User: My target is a MoaD/ThiS family protein from an unclassified Phenylobacterium, and I have a 93-residue minibinder for it.

Target: MTSDSVDLAEPPRARAGAIARVLFFGRLADLFGRSMSVIIPAEGCAVSDLRIRIAATVEGGAEALGQPGVRVAVDQLMACGDPWVSPGQDVAFLPAFSGG

Starting binder: SKELDEKLEKMSKNELIAEYEKLLKENKALKGGVKDPRAVIPEEYGERLVEEAKKSKDIESTMDFMRFMIKVMIKQNELLIKMIAEAKRQGLN

Computed backbone of the complex, before any changes:
């Protein structure tokens, strides 16, 4: 049984092509929730663009995501630089740790 | 993957910490075999994660974080193993 279609409900069949799923942990989850779906261009976008879209959803979001030490994983691989995110991929923001 | 998720869900916080520490040790050893291991968790981040998890009471969010990071580390170690194998193939040819 390998049917992956969402046949009966308001099927978001096109969503996989235009959605990035974002996960948050620790303090970031307190602010943004554990996950959200973010609409992105069909060709994808850079993580930096994704940060801007996410930051706009919550007051203080830009400050929280911009803290030194916040890390990013794309499809469970830690990112270097500013990687590209394609529709259907998972992006996780990992919290900075407090000093001391 | 589904088997891994089910396994991780059964583990206590202390078991998750021990599993992550084991993976971190393996990661450090594998990084010694790769010239440019850019896509790896920095050693200090992993160590801080363990420290924070040990201090945390058993809350569900800490457990979720540890389970996710275990999966990240497994993928990273698999990537490093592949990179080492590819480097050996190139060196033999």
């Amino acid at each position: 049984m390998t049917s992956d279609s969402v046949d009966l409900a308001e099927p978001p069949r096109a969503r996989a092509g235009a959605i990035a799923r974002v996960l948050f942990f620790g303090r970031l989850a307190d602010l943004f929730g554990r996950s959200m779906s973010v609409i992105i261009p069909a060709e994808g976008c850079a993580v930096s663009d994704l940060r801007i879209r996410i930051a706009a959803t919550v007051e203080g979001g830009a400050e929280a995501l911009g803290q030194p030490g916040v890390r990013v994983a794309v499809d469970q691989l830690m990112a270097c630089g500013d990687p590209w995110v394609s529709p259907g991929q998972d992006v996780a923001f990992l919290p900075a740790f407090s000093g001391g | 993957s589904k088997e891994l998720d089910e396994k991780l869900e059964k583990m206590s916080k202390n078991e998750l910490i021990a599993e992550y520490e084991k993976l971190l040790k393996e990661n450090k050893a594998l990084k010694g075999g790769v010239k440019d291991p850019r896509a790896v968790i920095p050693e200090e981040y992993g160590e801080r994660l363990v420290e924070e998890a040990k201090k945390s009471k058993d809350i569900e969010s800490t457990m979720d974080f540890m389970r996710f990071m275990i999966k990240v580390m497994i993928k990273q170690n698999e990537l490093l193993i592949k990179m080492i194998a590819e480097a050996k193939r190139q060196g033999l040819n």

What is the site like?

Expert: The target's strands present hydrophobic Leu23, Phe25, Ala92 and Leu94, along with Arg71, while its loops contribute Arg34, Asp75 through Cys80, Pro95 and Phe97. The binder meets this surface with its third and fourth helices. All structures and outcomes here come from computed predictions of the interface, not from measurements of affinity.

User: What happens with the binder swaps Leu49Ile + Phe68Asn?

Expert: Leu49, in helix 3, touches target Phe97, and Phe68, in helix 4, nestles among target Leu23, Phe25, Gln76, Ala92 and Leu94. The variant scores far below the start. Ile49 keeps its partner, but Asn68 reaches only Phe25, suggesting that a small polar side chain leaves this hydrophobic patch poorly covered.

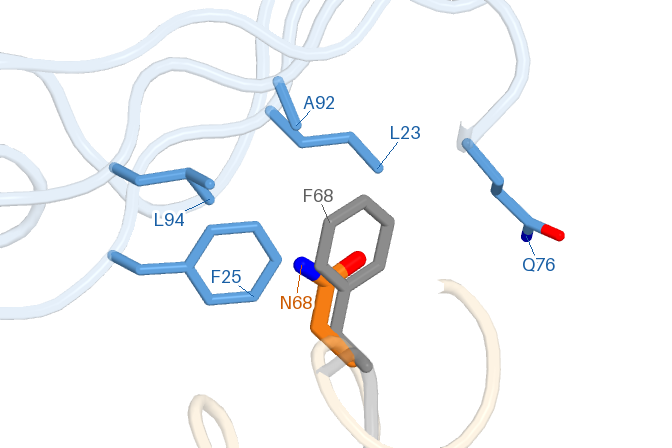
Phe68Asn, with the old side chain gray, the new one orange, and target Leu23, Phe25 and Leu94 among the blue residues. These views use one predicted model apiece and draw its polar contacts as dashes; a bond that most other predictions lack is treated as absent in the text.

User: And Val72Asn + Gln76Ile, in helix 4?

Expert: Val72 rests against target Gln76 and Met78, while the binder's own Gln76 grazes target Leu77 and Met78. Together the swaps are predicted to diminish binding sharply. Asn72 makes backbone-mediated hydrogen bonds with target Gln76, and Ile76 stays marginal. Those bonds may not repay the loss of valine's nonpolar contact.

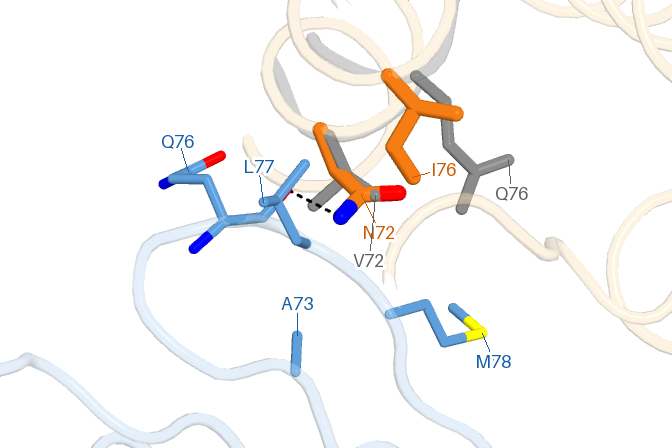
Val72Asn + Gln76Ile beside target Gln76, Leu77 and Met78.

User: How about Arg38Asn + Phe68Leu?

Expert: Arg38, in helix 3, only brushes target Cys80, whereas Phe68 spans the hydrophobic patch. This one scores below the start. Asn38 has no stable partner, and Leu68 retains just target Phe25, so hydrophobicity without the ring's breadth seems insufficient.

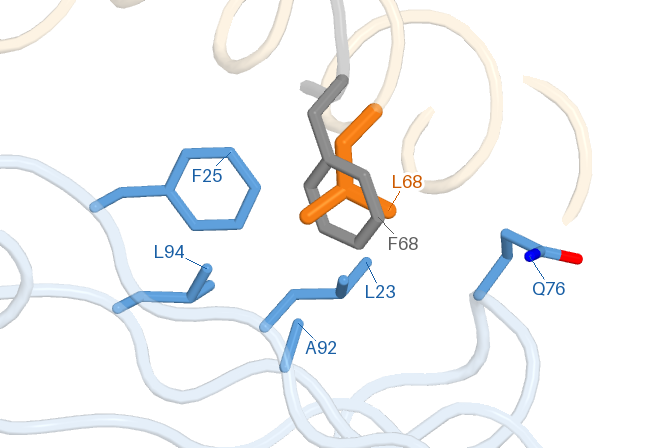
Phe68Leu facing target Leu23, Phe25, Ala92 and Leu94.

User: What does Pro42Glu + Asp64Glu do?

Expert: Pro42, in helix 3, skims target Arg71, and Asp64, in helix 4, forms a salt bridge with target Arg34. The pair is predicted to boost binding and becomes the running best. Glu64 keeps the bridge, and Glu42 lightly touches target Met78. Binder Tyr45 gains target Leu94, while binder Arg48 loses its hydrogen bond to target Ser98. These shifts don't reveal which swap helps.

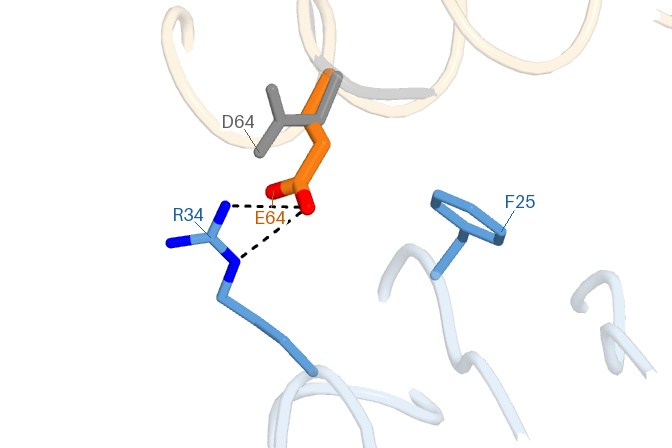
Asp64Glu near target Phe25 and Arg34.

User: Building on that, Tyr45Phe + Glu64Trp?

Expert: Tyr45, in helix 3, contacts target Arg71, Met78, Leu94 and Phe97 and hydrogen-bonds to the Pro95 backbone; Glu64 pairs with target Arg34. Predicted binding is about unchanged, so neither swap is kept. Phe45 preserves the packing without the bond, and Trp64 lies against target Phe25 and Arg34. Either the two polar links matter little, or new packing offsets their loss.

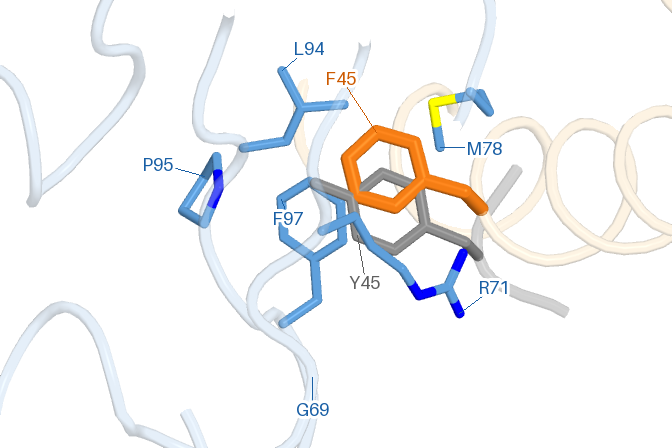
Tyr45Phe among target Arg71, Met78, Leu94, Pro95 and Phe97.

User: What about Tyr45Arg + Arg48Glu?

Expert: Tyr45 has that broad footprint, and Arg48, a turn along, leans on target Phe97. The result scores far below the running best. Arg45 holds only Phe97, which Glu48 hardly reaches. Losing the aromatic ring probably hurts, and a positive charge may sit badly near target Arg71.

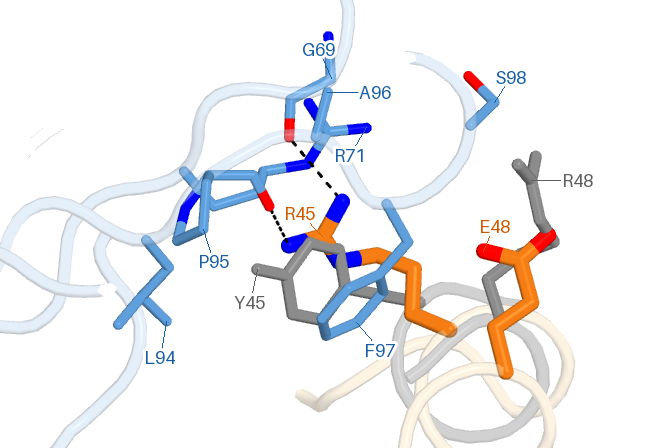
Tyr45Arg + Arg48Glu with target Arg71, Pro95, Phe97 and Ser98.

User: And Lys75Arg + Leu79Lys?

Expert: Both helix 4 residues touch target Leu77, and Lys75 also meets target Gln76 and hydrogen-bonds to the Asp75 backbone. The variant scores about level with the running best, which stays. Arg75 reproduces lysine's contacts, while Lys79 has no lasting ones, suggesting that the leucine contact is dispensable here.

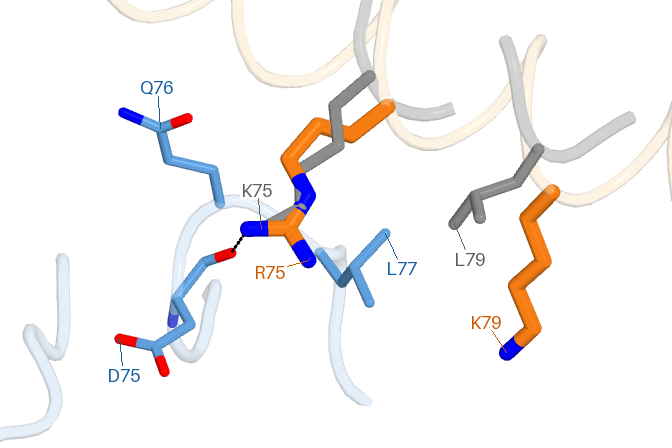
Lys75Arg + Leu79Lys alongside target Asp75, Gln76 and Leu77.

User: How does Ile41Val + Glu42Lys fare?

Expert: In the running best, Ile41 just grazes target Arg71, and Glu42 target Met78. There is no real change in predicted binding, and the swaps are dropped. Val41 brushes Met78, and Lys42 finds no steady partner. With so little contact, even a charge reversal appears to matter little.

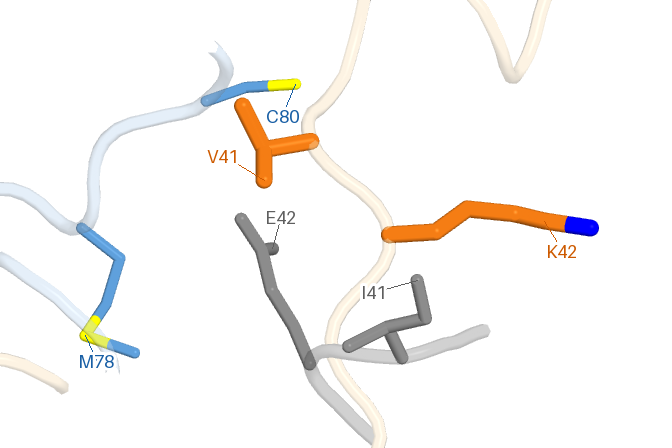
Ile41Val + Glu42Lys near target Met78 and Cys80, with the old binder overlaid on the new pose.

User: What of Glu6Lys + Glu42Val?

Expert: Glu6, in helix 1, has no regular target contact, and Glu42 sits at the fringe of target Met78. This variant scores above the running best and replaces it. Lys6 remains off the interface, but Val42 settles against Met78, binder Pro37 gains target Cys80, and binder Ile41 presses on target Arg71. Nonpolar valine plausibly suits the methionine, though a contribution from Lys6 can't be excluded.

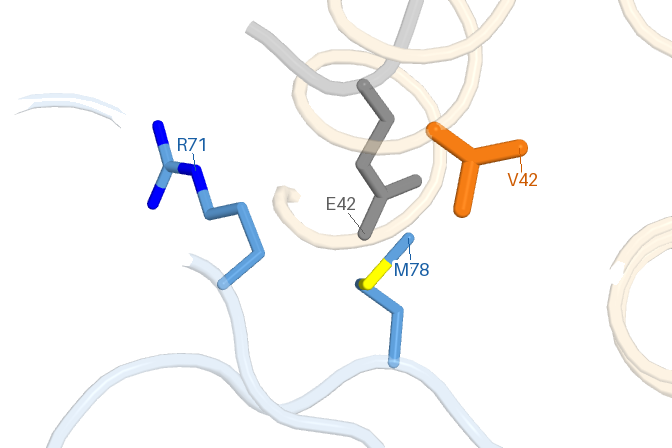
Glu42Val beside target Arg71 and Met78.

User: From there, Phe65Leu + Val72Ile?

Expert: Phe65, in helix 4, covers target Phe25, Leu94 and Pro95, and Val72 touches target Gln76. Predicted binding holds roughly steady, so the running best stands. Leu65 keeps those partners and Ile72 adds target Ala73 and Met78, while some neighboring contacts slip away. Both positions seem to accept modest nonpolar changes.

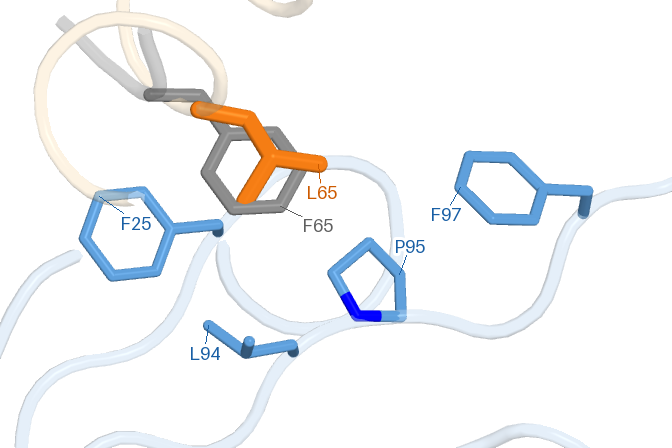
Phe65Leu against target Phe25, Leu94 and Pro95.

User: And Glu52Thr + Phe65Leu?

Expert: Glu52, in helix 3, lies against target Phe97, and Phe65 sits as before. The score is essentially the same, and neither swap carries forward. Thr52 still meets Phe97, and Leu65 holds target Phe25 and Pro95, though not Leu94. Apparently neither the charge at 52 nor the ring at 65 is essential.

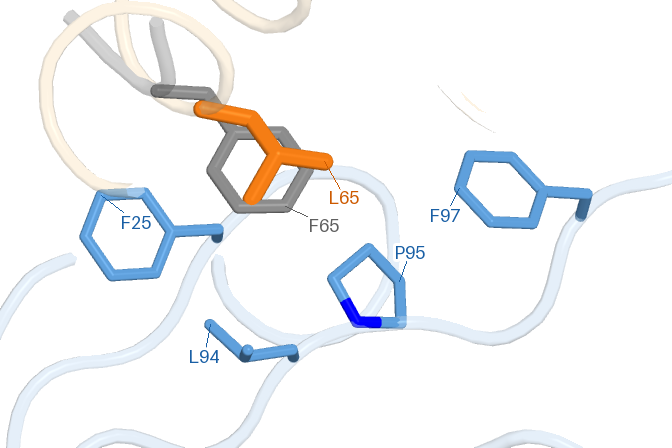
Phe65Leu with target Phe25, Leu94, Pro95 and Phe97.

User: What happens with Ile41Leu + Phe68Tyr?

Expert: Ile41 contacts target Arg71 and Cys80, and Phe68 occupies the hydrophobic patch. This scores on a par with the running best and isn't adopted. Leu41 shifts to target Met78, while Tyr68 keeps all of phenylalanine's partners. Set beside leucine and asparagine, that supports a preference for an aromatic ring at 68.

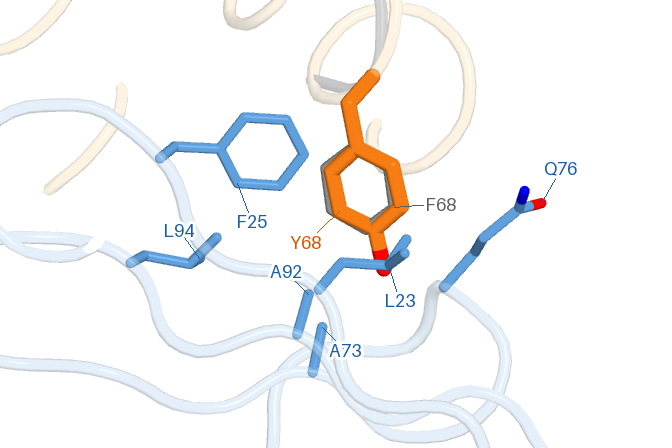
Phe68Tyr amid target Leu23, Phe25, Gln76, Ala92 and Leu94.

User: How about Ile41Phe + Val72Tyr?

Expert: Ile41 again starts on target Arg71 and Cys80, and Val72 on target Gln76. These swaps are predicted to diminish binding greatly. Phe41 meets target Arg71 and Met78, and Tyr72 spreads over target Gln76, Leu77 and Met78. Meanwhile binder Val42 and Tyr45 lose Met78, and binder Pro37 loses Cys80, so the added rings may crowd out their neighbors.

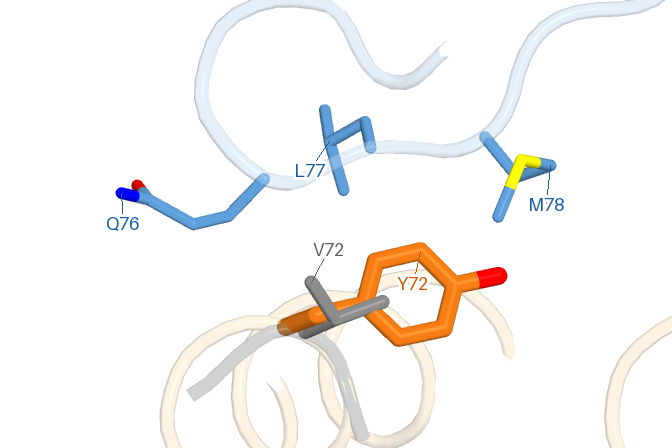
Val72Tyr next to target Gln76, Leu77 and Met78.

User: And Leu49Phe + Glu52Phe?

Expert: Both original residues flank target Phe97. Predicted binding hardly moves, leaving the running best in place. Both new rings also touch Phe97, while binder Phe65 loses target Leu94. Extra aromatic surface around this loop seems to offer no net benefit.

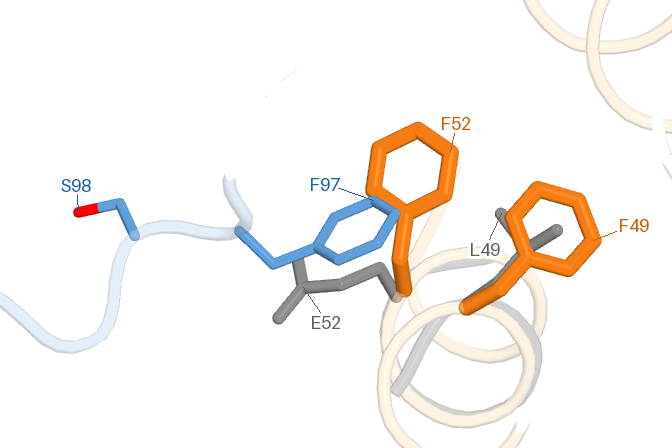
Leu49Phe + Glu52Phe around target Phe97 and Ser98.

User: What does Leu49Arg + Phe65Tyr do?

Expert: Leu49 touches target Phe97, and Phe65 target Phe25, Leu94 and Pro95. The combination scores below the running best. All those contacts persist, and Arg49 even adds a hydrogen bond to the Pro95 backbone, so contacts don't explain the drop. Partly burying polar groups is one possible cost.

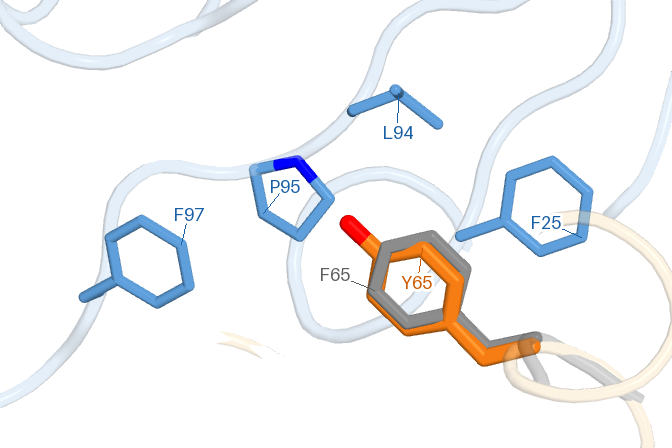
Phe65Tyr facing target Phe25, Leu94 and Pro95.

User: What about Tyr45Trp + Lys71Asn?

Expert: Tyr45 reaches target Arg71, Met78, Leu94, Pro95 and Phe97, and Lys71, in helix 4, rests on target Gln76. The pair is predicted to diminish binding. Trp45 keeps the backbone bond but misses Met78, and Asn71 scarcely reaches Gln76. Binder Phe68 and Lys75 also lose target Leu94 and Leu77, respectively. Either swap could be unsettling helix 4.

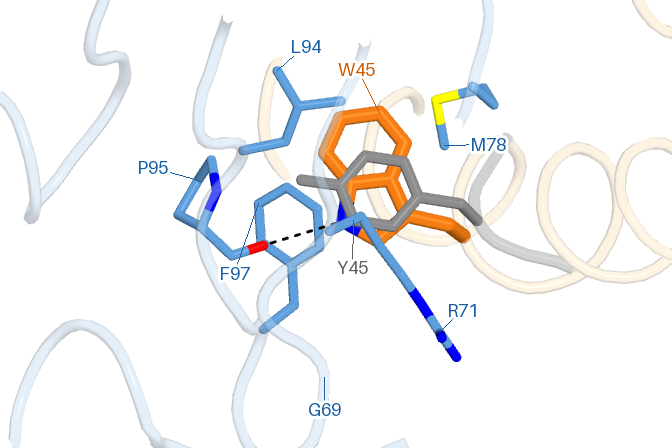
Tyr45Trp among target Arg71, Met78, Leu94 and Phe97.

User: And Phe65Glu + Phe68Asn?

Expert: These two rings share target Phe25 and Leu94 and cover much of the strand surface. The variant scores far below the running best. Its placement on the target is too uncertain to describe new contacts. Charged and polar replacements probably strip away the interface's hydrophobic center.

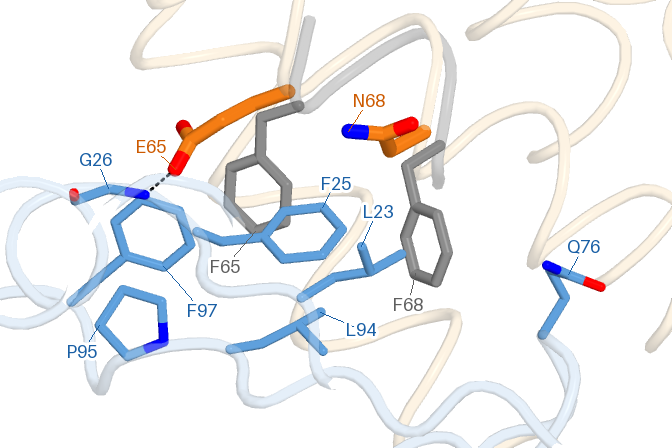
Phe65Glu + Phe68Asn with target Leu23, Phe25, Leu94 and Pro95.

User: How does Arg38Trp + Phe65Tyr fare?

Expert: In the running best, Arg38 lies along target Leu77 and Met78, and Phe65 on target Phe25, Leu94 and Pro95. This change is predicted to diminish binding. Trp38 takes up target Met78, Ala79 and Cys80, apparently displacing contacts made by binder Pro37, Ile41 and Val42. Tyr65 keeps its partners; both variants carrying it score lower, but neither isolates it.

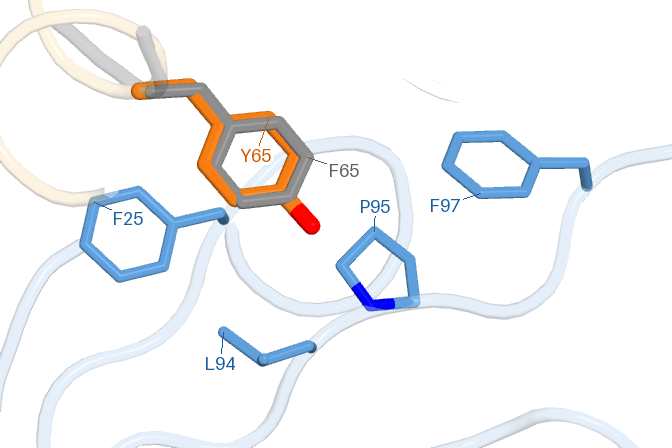
Phe65Tyr near target Phe25, Leu94, Pro95 and Phe97.

User: What of Arg48Gln + Glu52Val?

Expert: Both residues touch target Phe97, and Arg48 hydrogen-bonds to the backbone of target Ser98. The variant roughly ties the running best and is set aside. Gln48 and Val52 maintain the Phe97 contacts without that bond, which suggests it contributes little.

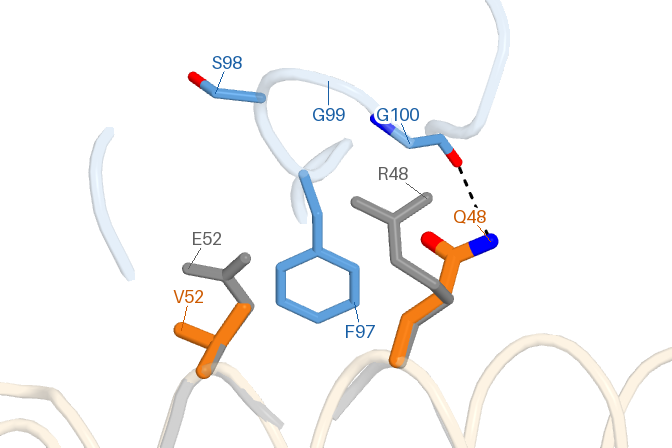
Arg48Gln + Glu52Val beside target Phe97 and Ser98.

User: Which design is best overall?

Expert: The one carrying Glu6Lys + Pro42Val + Asp64Glu relative to the start. It scores far above the starting binder, and its interface is predicted with confidence.

Final binder: SKELDKKLEKMSKNELIAEYEKLLKENKALKGGVKDPRAVIVEEYGERLVEEAKKSKDIESTMEFMRFMIKVMIKQNELLIKMIAEAKRQGLN

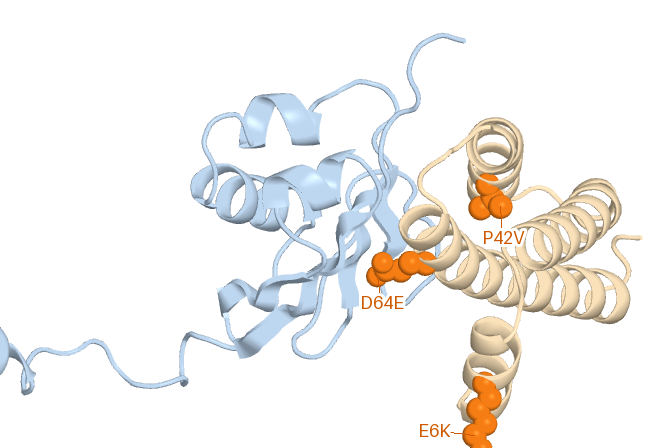
The whole final complex, with the target pale blue, the binder pale orange, and side chains that differ from the start as orange spheres.

User: So what does this target want from a binder?

Expert: The predictions favor a hydrophobic center built on two binder rings: phenylalanine or tyrosine at 68, over target Leu23, Phe25, Ala92 and Leu94, and either one at 45, between target Arg71 and Phe97. Around these, they favor phenylalanine or leucine at binder position 65, valine or isoleucine at 72, and probably valine at 42, against target Met78.

The rim looks more permissive. Binder positions 48, 49 and 52 accept several side chains that maintain contact with target Phe97, and lysine or arginine serves at 75. Glutamate at 64 pairs with target Arg34, although that bridge appears replaceable.

Since the swaps come in pairs, individual blame is an inference, but the predictions argue against small or charged replacements for the central rings, asparagine at 72, and possibly tyrosine at 65. They also disfavor added bulk at binder positions 38, 41, 45 and 72, where a larger ring can come at the cost of its neighbors' contacts.